# Reshaping a minibinder for a rhodanese-like protein

The starting design is a minibinder modelled against a rhodanese-like domain-containing protein from Flavobacteriales. Every structure and binding verdict here comes from computation; nothing has been measured.

Target sequence: MKQITPQELKAKIDNKEDFELIDVREIYEYEDYNINGKHIPLGEVMNNLDKIDTSKPVIFCCNSGKKSRAITIAVTKKLNSDNIYSLVGGVTNYYTEIEA

Starting binder: QNKFDKFLLQLLDVADDPEVATEFMERFADDDDDDGEFDISKKEFVKFLERVMEKHRDKLSEEKLKKIEKKIKELQQ

The predicted pose of the binder on its target:
């Protein structure tokens, strides 16, 4: 299971790299604060694997990184892809280290 | 060693079902855990597998049901 740090994600954003960020939190959490990712609640991800484009890096995020780590494991195994990452520390850590 | 990762991978091998995988992650991947570790015991995983067989019996194939039963027996040694 692969991971990406807040600093690495910020670098990808600043460099305008082609990647897909997927936020698996609830809609009220996403609407309160997000880092402009695609929103697919955790309960919907495993039924929407056809919407995940692994031809480019796919980065899952949640609040703390626990749910995104879990879904990264599951999707990596199901799609047999080595191009899927979990954001370490979630959006909370990203906000604290990058934006605050 | 992270028991959650091990059990999630085992679950994907025996059930291979989107709804079952989602239920496992929603139940055991708590974002509010302060210690950064997942806390699932072998007994909790066995109970989860038993619930999967009861709840999803008509949806799961005979092969998957047999794999789940075998996994439960292995875990209860």
């Amino acid at each position: 299971m692969k991971q990406i740090t807040p600093q690495e994600l910020k670098a990808k954003i600043d460099n305008k790299e082609d990647f897909e960020l997927i936020d698996v939190r609830e809609i009220y959490e996403y609407e309160d604060y997000n880092i402009n990712g695609k929103h697919i609640p955790l309960g919907e991800v495993m039924n929407n694997l056809d919407k995940i484009d692994t031809s480019k890096p796919v980065i899952f995020c949640c609040n703390s990184g626990k749910k995104s780590r879990a879904i990264t494991i599951a999707v990596t195994k199901k799609l047999n892809s080595d191009n899927i990452y979990s954001l370490v520390g979630g959006v909370t850590n990203y906000y604290t280290e990058i934006e605050a | 060693q992270n028991k959650f990762d091990k059990f999630l991978l085992q679950l994907l091998d025996v059930a291979d079902d989107p709804e079952v995988a989602t239920e496992f992650m929603e139940r055991f991947a708590d974002d509010d855990d302060d210690d950064g570790e997942f806390d699932i015991s072998k007994k909790e995983f066995v109970k989860f597998l038993e619930r999967v067989m009861e709840k999803h019996r008509d949806k799961l194939s005979e092969e998957k049901l047999k794999k789940i039963e075998k996994k439960i027996k292995e875990l209860q040694q």

The binder's first helix lays Phe4, Leu8, Leu9 and Leu12 along target Ala70, Ile73, Ala74 and Lys77. Its Asp5, Asp13 and Asp16 form salt bridges with target Arg69, Lys77 and Lys78. The second helix adds Pro18, Thr22 and Met25, and an acidic loop meets target Cys62 through Lys67.

Each candidate alters the incumbent, the best binder so far, and is compared with it.

## Aspartate 5 to tyrosine, glutamate 37 to aspartate

Binder Asp5 pairs with target Arg69 and touches Ile73; Glu37's backbone hydrogen-bonds to target Lys66. Is this candidate predicted to enhance affinity, reduce it or leave it alone?

Reduce it. Tyr5 keeps both neighbors but trades the salt bridge for a hydrogen bond. Asp37 only grazes target Lys66, and binder Phe38 leaves target Arg69, so a looser loop may contribute.

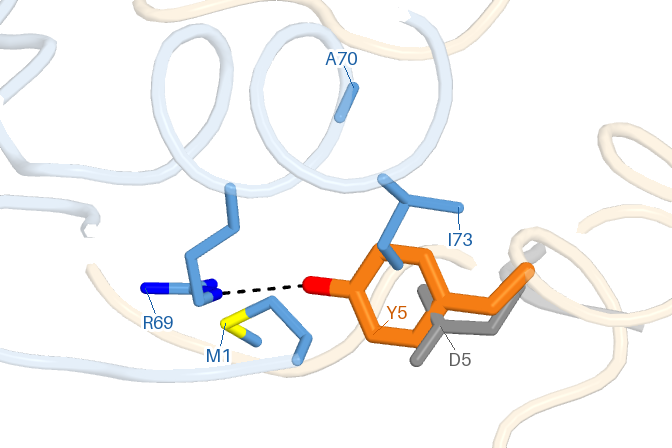
Aspartate 5 to tyrosine near target Arg69 and Ile73, with the old side chain gray, the new orange and target residues blue. These views use one predicted model apiece and draw its polar contacts as dashes; the text follows the consensus of the predictions, so the two can differ.

## Alanine 21 to valine, glycine 36 to proline

Neither binder residue, in the second helix and loop respectively, touches the target steadily. Can these changes be regarded as beneficial?

Yes, predicted binding improves, and both carry forward. Val21 reaches target Met46, and binder Met25 gains target Leu42. Pro36 brushes target Lys66, while binder Glu37 and Phe38 lose their contacts. Fuller hydrophobic packing or a stiffer loop could be responsible.

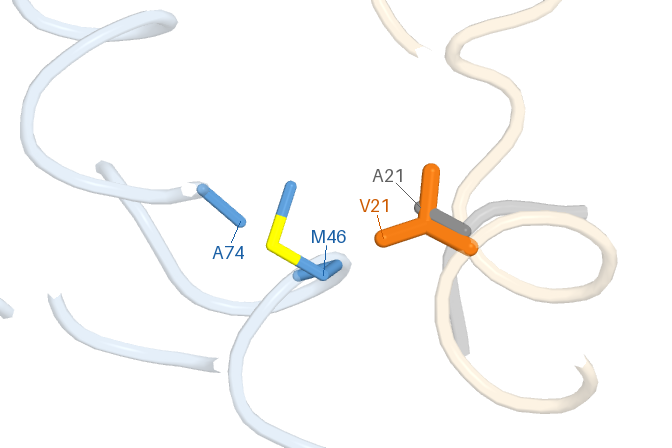
Alanine 21 to valine near target Met46 and Ala74.

## Proline 18 to tyrosine, aspartate 31 to alanine, proline 36 to aspartate

Binder Pro18 rests on target Met46 and Asn47, and Pro36 skims target Lys66. Asp31 touches target Cys62 and Lys67 and hydrogen-bonds to Ser64 and Asn63's backbone. True or false: predicted binding weakens.

True, greatly. Tyr18 and Asp36 keep similar contacts, but Ala31 loses the hydrogen bonds and binder Ala29 leaves target Lys67. The loop probably loses its anchorage, and removing prolines may add flexibility.

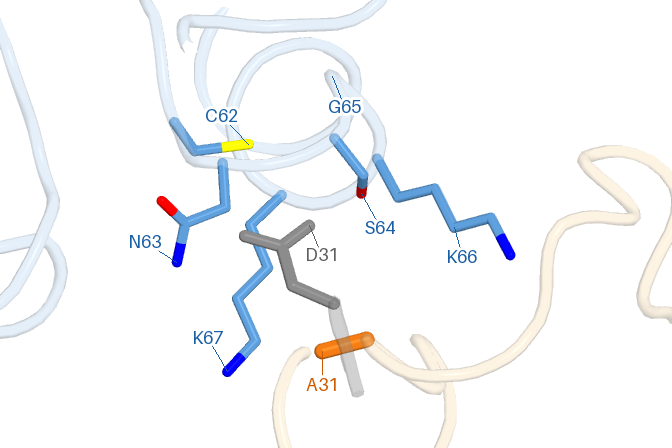
Aspartate 31 to alanine beside target Cys62 through Lys67.

## Proline 18 to arginine, aspartate 31 to serine

Binder Pro18 covers target Met46 and Asn47, while Asp31 grips the target's Ser64 loop. Is predicted binding better afterward, or not?

It is worse. Arg18 retains only target Met46, Ser31 has no lasting contact, and binder Met25 leaves target Leu42. Serine is uncharged and shorter than aspartate, perhaps too short here.

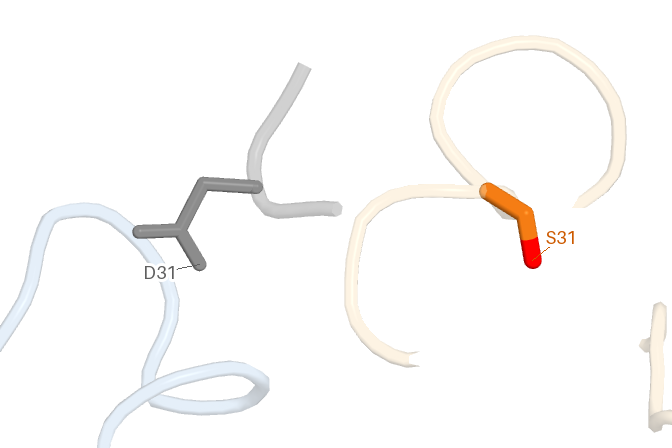
Aspartate 31 to serine, with the old binder laid onto the new pose.

## Aspartate 31 to histidine, aspartate 33 to glutamate

Binder Asp31 hydrogen-bonds to target Asn63 and Ser64; Asp33 grazes target Lys66. Is the predicted effect on affinity enhancing, reducing or neutral?

About neutral, so the incumbent stays. His31 gives up those bonds but bonds through its backbone to target Lys66, which Glu33 still brushes. Binder Asp30 gains target Lys67, suggesting the loop can find another grip.

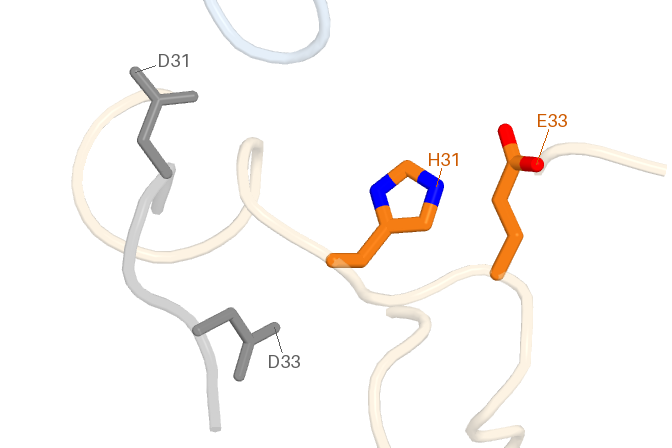
Aspartate 31 to histidine and aspartate 33 to glutamate, with the old binder laid onto the new pose.

## Aspartate 5, alanine 29 and proline 36, each to tryptophan

These binder residues meet target Arg69 and Ile73, Lys67, and Lys66, respectively. Can the tryptophans be expected to help?

No, they are predicted to be highly detrimental. No reliable bound arrangement emerges. Bulky rings may crowd the interface, but there are no contacts to confirm it.

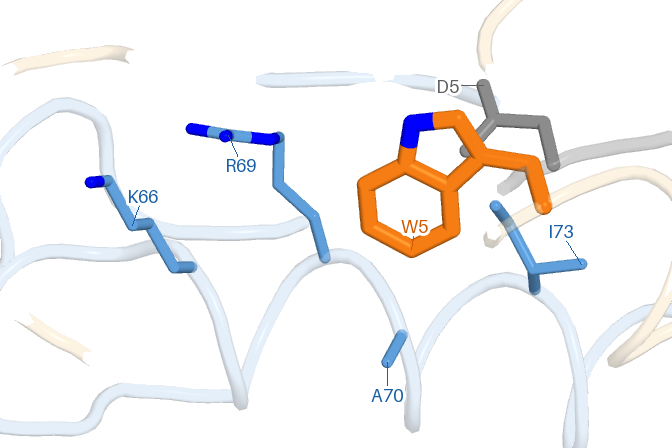
Aspartate 5 to tryptophan near target Arg69 and Ile73.

## Leucine 12 and proline 18 to isoleucine, alanine 29 to arginine

Binder Leu12 lies against target Ala74 and Lys77, Pro18 against Met46 and Asn47, and Ala29 against Lys67. True or false: this candidate is modelled to bind less tightly.

True, by a wide margin, and its placement is uncertain. Arginine might repel target Lys67, and isoleucine suits helices less well than leucine, but neither explanation is isolated.

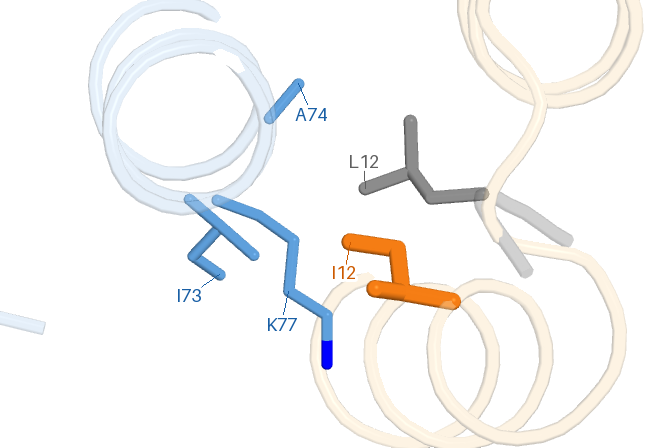
Leucine 12 to isoleucine near target Ile73, Ala74 and Lys77.

## Proline 18 to aspartate, proline 36 to leucine

Binder Pro18 touches target Met46 and Asn47; Pro36 just reaches Lys66. Does predicted binding improve?

No, it is much worse. Asp18 keeps target Met46 and trades Asn47 for a salt bridge with Lys78. Leu36 skims target Lys66, which binder Asp33 and Phe38 now engage. These gains do not explain the decline; lost proline rigidity might.

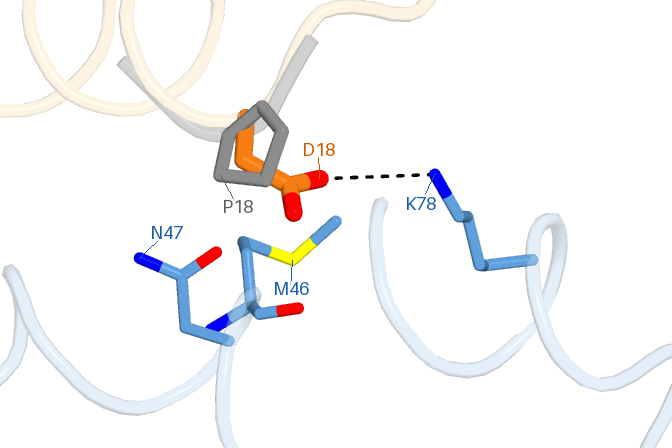
Proline 18 to aspartate near target Met46, Asn47 and Lys78.

## Leucine 9 to proline, aspartate 30 to leucine

Binder Leu9 leans on target Ile73, and Asp30 brushes target Lys66. Should affinity rise, fall or hold?

It is predicted to fall sharply. Pro9 still meets target Ile73, and Leu30 grazes Lys66 and Lys67, so contacts reveal little. Proline lacks the backbone hydrogen needed mid-helix and probably destabilizes the first helix.

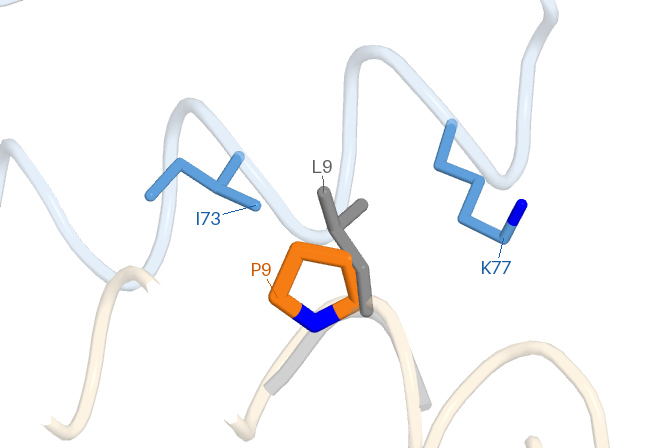
Leucine 9 to proline near target Ile73 and Lys77.

## Aspartate 5 to leucine, proline 18 to methionine, aspartate 31 to tyrosine

Binder Asp5 pairs with target Arg69, Pro18 covers Met46 and Asn47, and Asp31 bonds to Asn63 and Ser64. Is this combination beneficial?

No, predicted binding suffers badly, and the model cannot place the binder confidently. Removing acids that face a positively charged surface is a plausible cause.

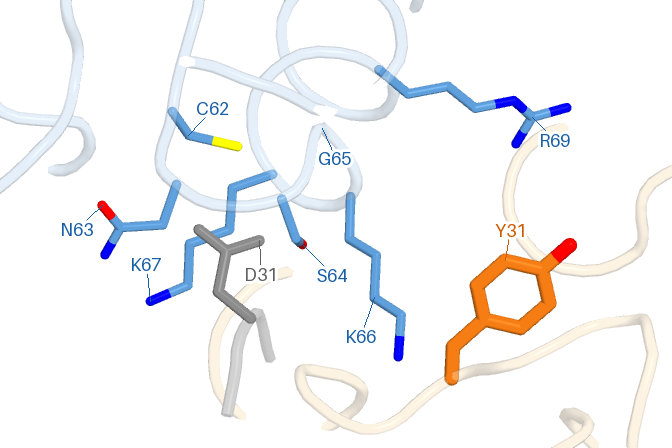
Aspartate 31 to tyrosine near target Cys62 through Lys67, with the candidate laid onto the incumbent's pose.

## Aspartate 5 to threonine, alanine 29 to methionine

Binder Asp5 meets target Arg69 and Ile73; Ala29 touches Lys67. True or false: the modelled hold loosens.

True, considerably. Thr5 keeps only target Ile73. Met29 spreads across target Lys66, Lys67 and Ala70, but binder Met25 loses target Leu42 and Asp31 loses its Ser64 bond. The longer side chain may displace its neighbors.

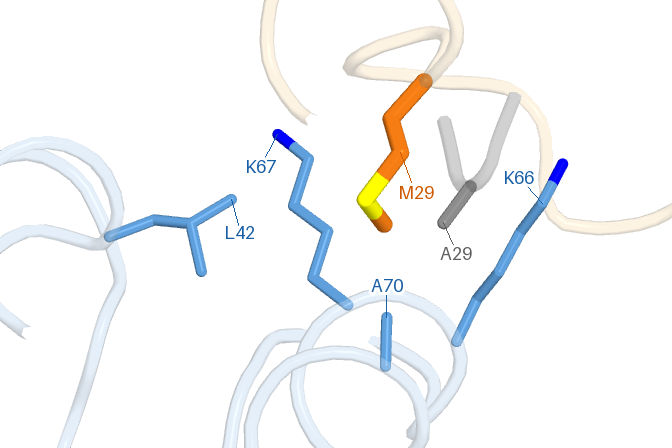
Alanine 29 to methionine near target Leu42, Lys66, Lys67 and Ala70.

## Aspartate 5 and leucine 12 to glutamate, aspartate 16 to proline

Binder Asp5 and Asp16 pair with target Arg69 and Lys78, and Leu12 covers Ala74 and Lys77. Is predicted binding better, or not?

It is worse. Glu5 and Glu12 preserve their contacts, but Pro16 loses the salt bridge and binder Pro18 leaves target Asn47. Burying a charge against target Ala74 may be costly.

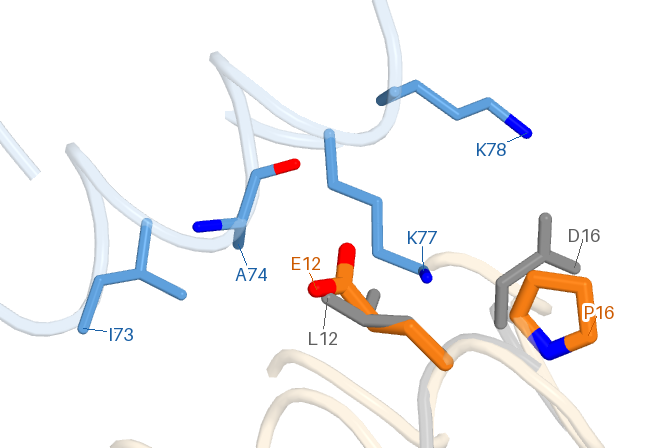
Leucine 12 to glutamate and aspartate 16 to proline near target Ala74, Lys77 and Lys78.

## Aspartate 5 to glutamate, leucine 8 to phenylalanine, phenylalanine 38 to leucine

Binder Asp5 meets target Arg69 and Ile73, Leu8 sits on Ala70 and Ile73, and Phe38 has no stable contact. Is this candidate affinity-enhancing, affinity-reducing or neutral?

Affinity-enhancing, by prediction, and all three changes carry forward. Phe8 extends to target Ala74, Leu38 settles against Lys66 and Arg69, and binder Phe4 gains target Ile73. Glu5 swaps its salt bridge for a hydrogen bond to target Met1's backbone. Broader nonpolar packing probably helps.

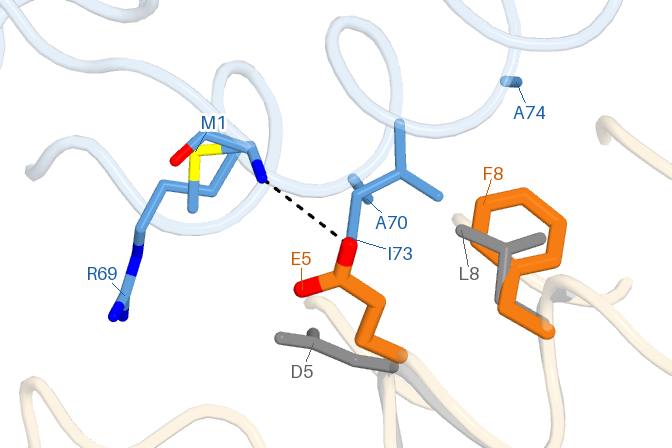
Leucine 8 to phenylalanine and aspartate 5 to glutamate near target Met1, Ala70, Ile73 and Ala74.

## Alanine 29 to tryptophan, aspartate 31 to leucine, aspartate 35 to glutamine

Binder Ala29 skims target Lys66, Lys67 and Ala70. Asp31 hydrogen-bonds along the target's Ser64 loop, and Asp35's backbone bonds to target Lys66. Do these changes benefit engagement?

No, predicted binding drops steeply. Trp29 rests on target Lys67, but Leu31 and Gln35 disengage. Binder Phe4 loses target Ile73, and Leu38 loses Arg69. Added bulk and lost charge likely unseat the loop.

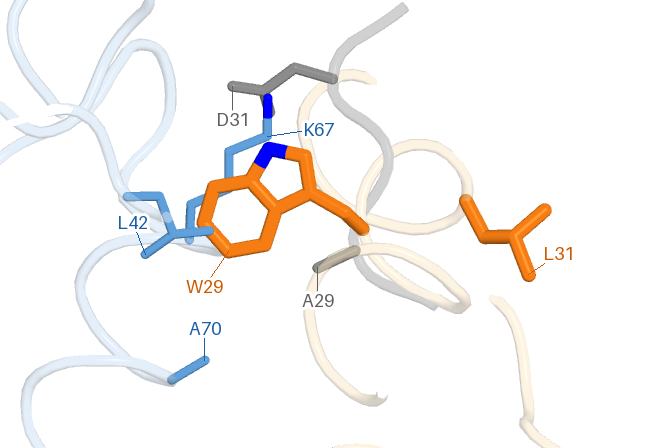
Aspartate 31 to leucine and alanine 29 to tryptophan near target Leu42, Lys67 and Ala70, with the old binder laid onto the new pose.

## Valine 20 to isoleucine, glutamate 26 to asparagine

In the binder's second helix, Val20 makes no lasting target contact and Glu26 grazes target Leu42. True or false: predicted binding weakens.

False; it is roughly equal, and the incumbent stays. Ile20 remains uninvolved and Asn26 merely brushes target Leu42 and Lys67, so both seem peripheral.

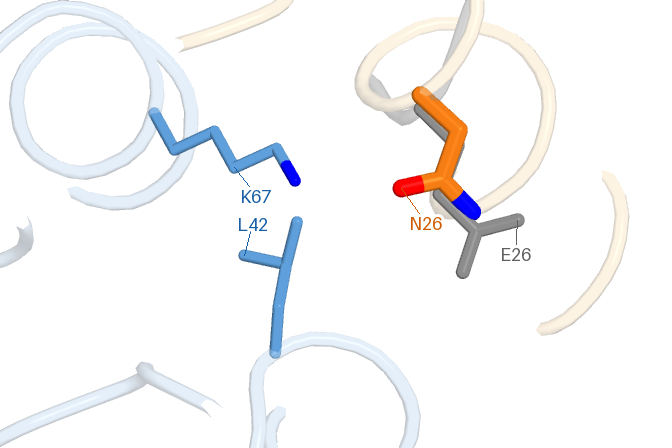
Glutamate 26 to asparagine near target Leu42 and Lys67.

## Aspartate 16 to glycine, lysine 43 to glutamate

Binder Asp16 pairs with target Lys78; Lys43, in the third helix, has no steady partner. Is predicted binding better afterward?

It is essentially unchanged, so neither change is kept. Glu43 stays clear, while Gly16's backbone hydrogen-bonds to target Lys78, possibly offsetting the lost salt bridge.

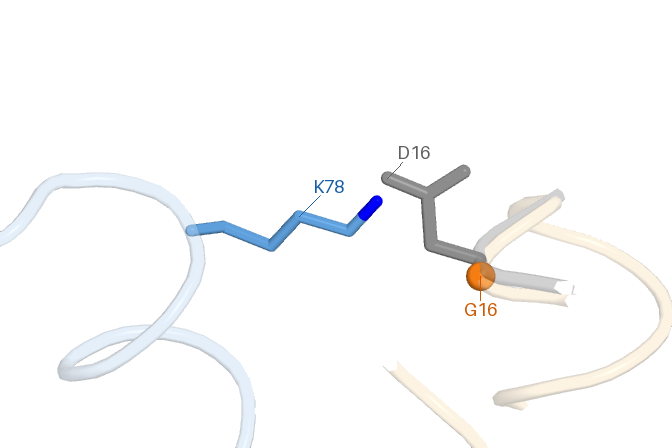
Aspartate 16 to glycine near target Lys78.

## What this target wants

The best design carries Glu5, Phe8, Val21, Pro36 and Leu38. It is predicted to bind better than the start, with a confidently modelled interface.

Final binder: QNKFEKFFLQLLDVADDPEVVTEFMERFADDDDDDPELDISKKEFVKFLERVMEKHRDKLSEEKLKKIEKKIKELQQ

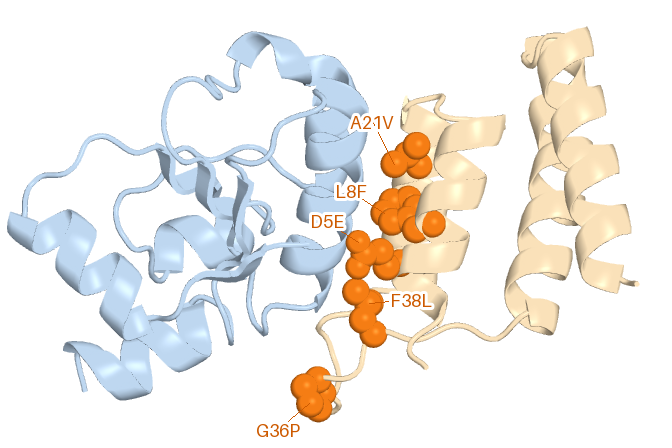
The final complex, with the target pale blue, the binder pale orange and changed side chains as orange spheres.

The predictions favor a nonpolar center: binder Phe4, Phe8, Leu9 and Leu12 over target Ala70, Ile73 and Ala74, with Pro18, Val21 and Met25 covering target Met46, Leu42 and Ile71.

Around it, they favor acids at binder positions 5, 13, 31 and 33, facing a rim rich in lysine and arginine. Asp31 anchors the loop, and Leu38 lies along target Lys66 and Arg69. Some polar contacts appear replaceable, since candidates containing His31 or Gly16 hold level.

The predictions disfavor proline at binder position 9, charge at 12, large residues at 29, and replacing Pro18 or Pro36. Every candidate combines changes, so these preferences for individual positions remain inferences.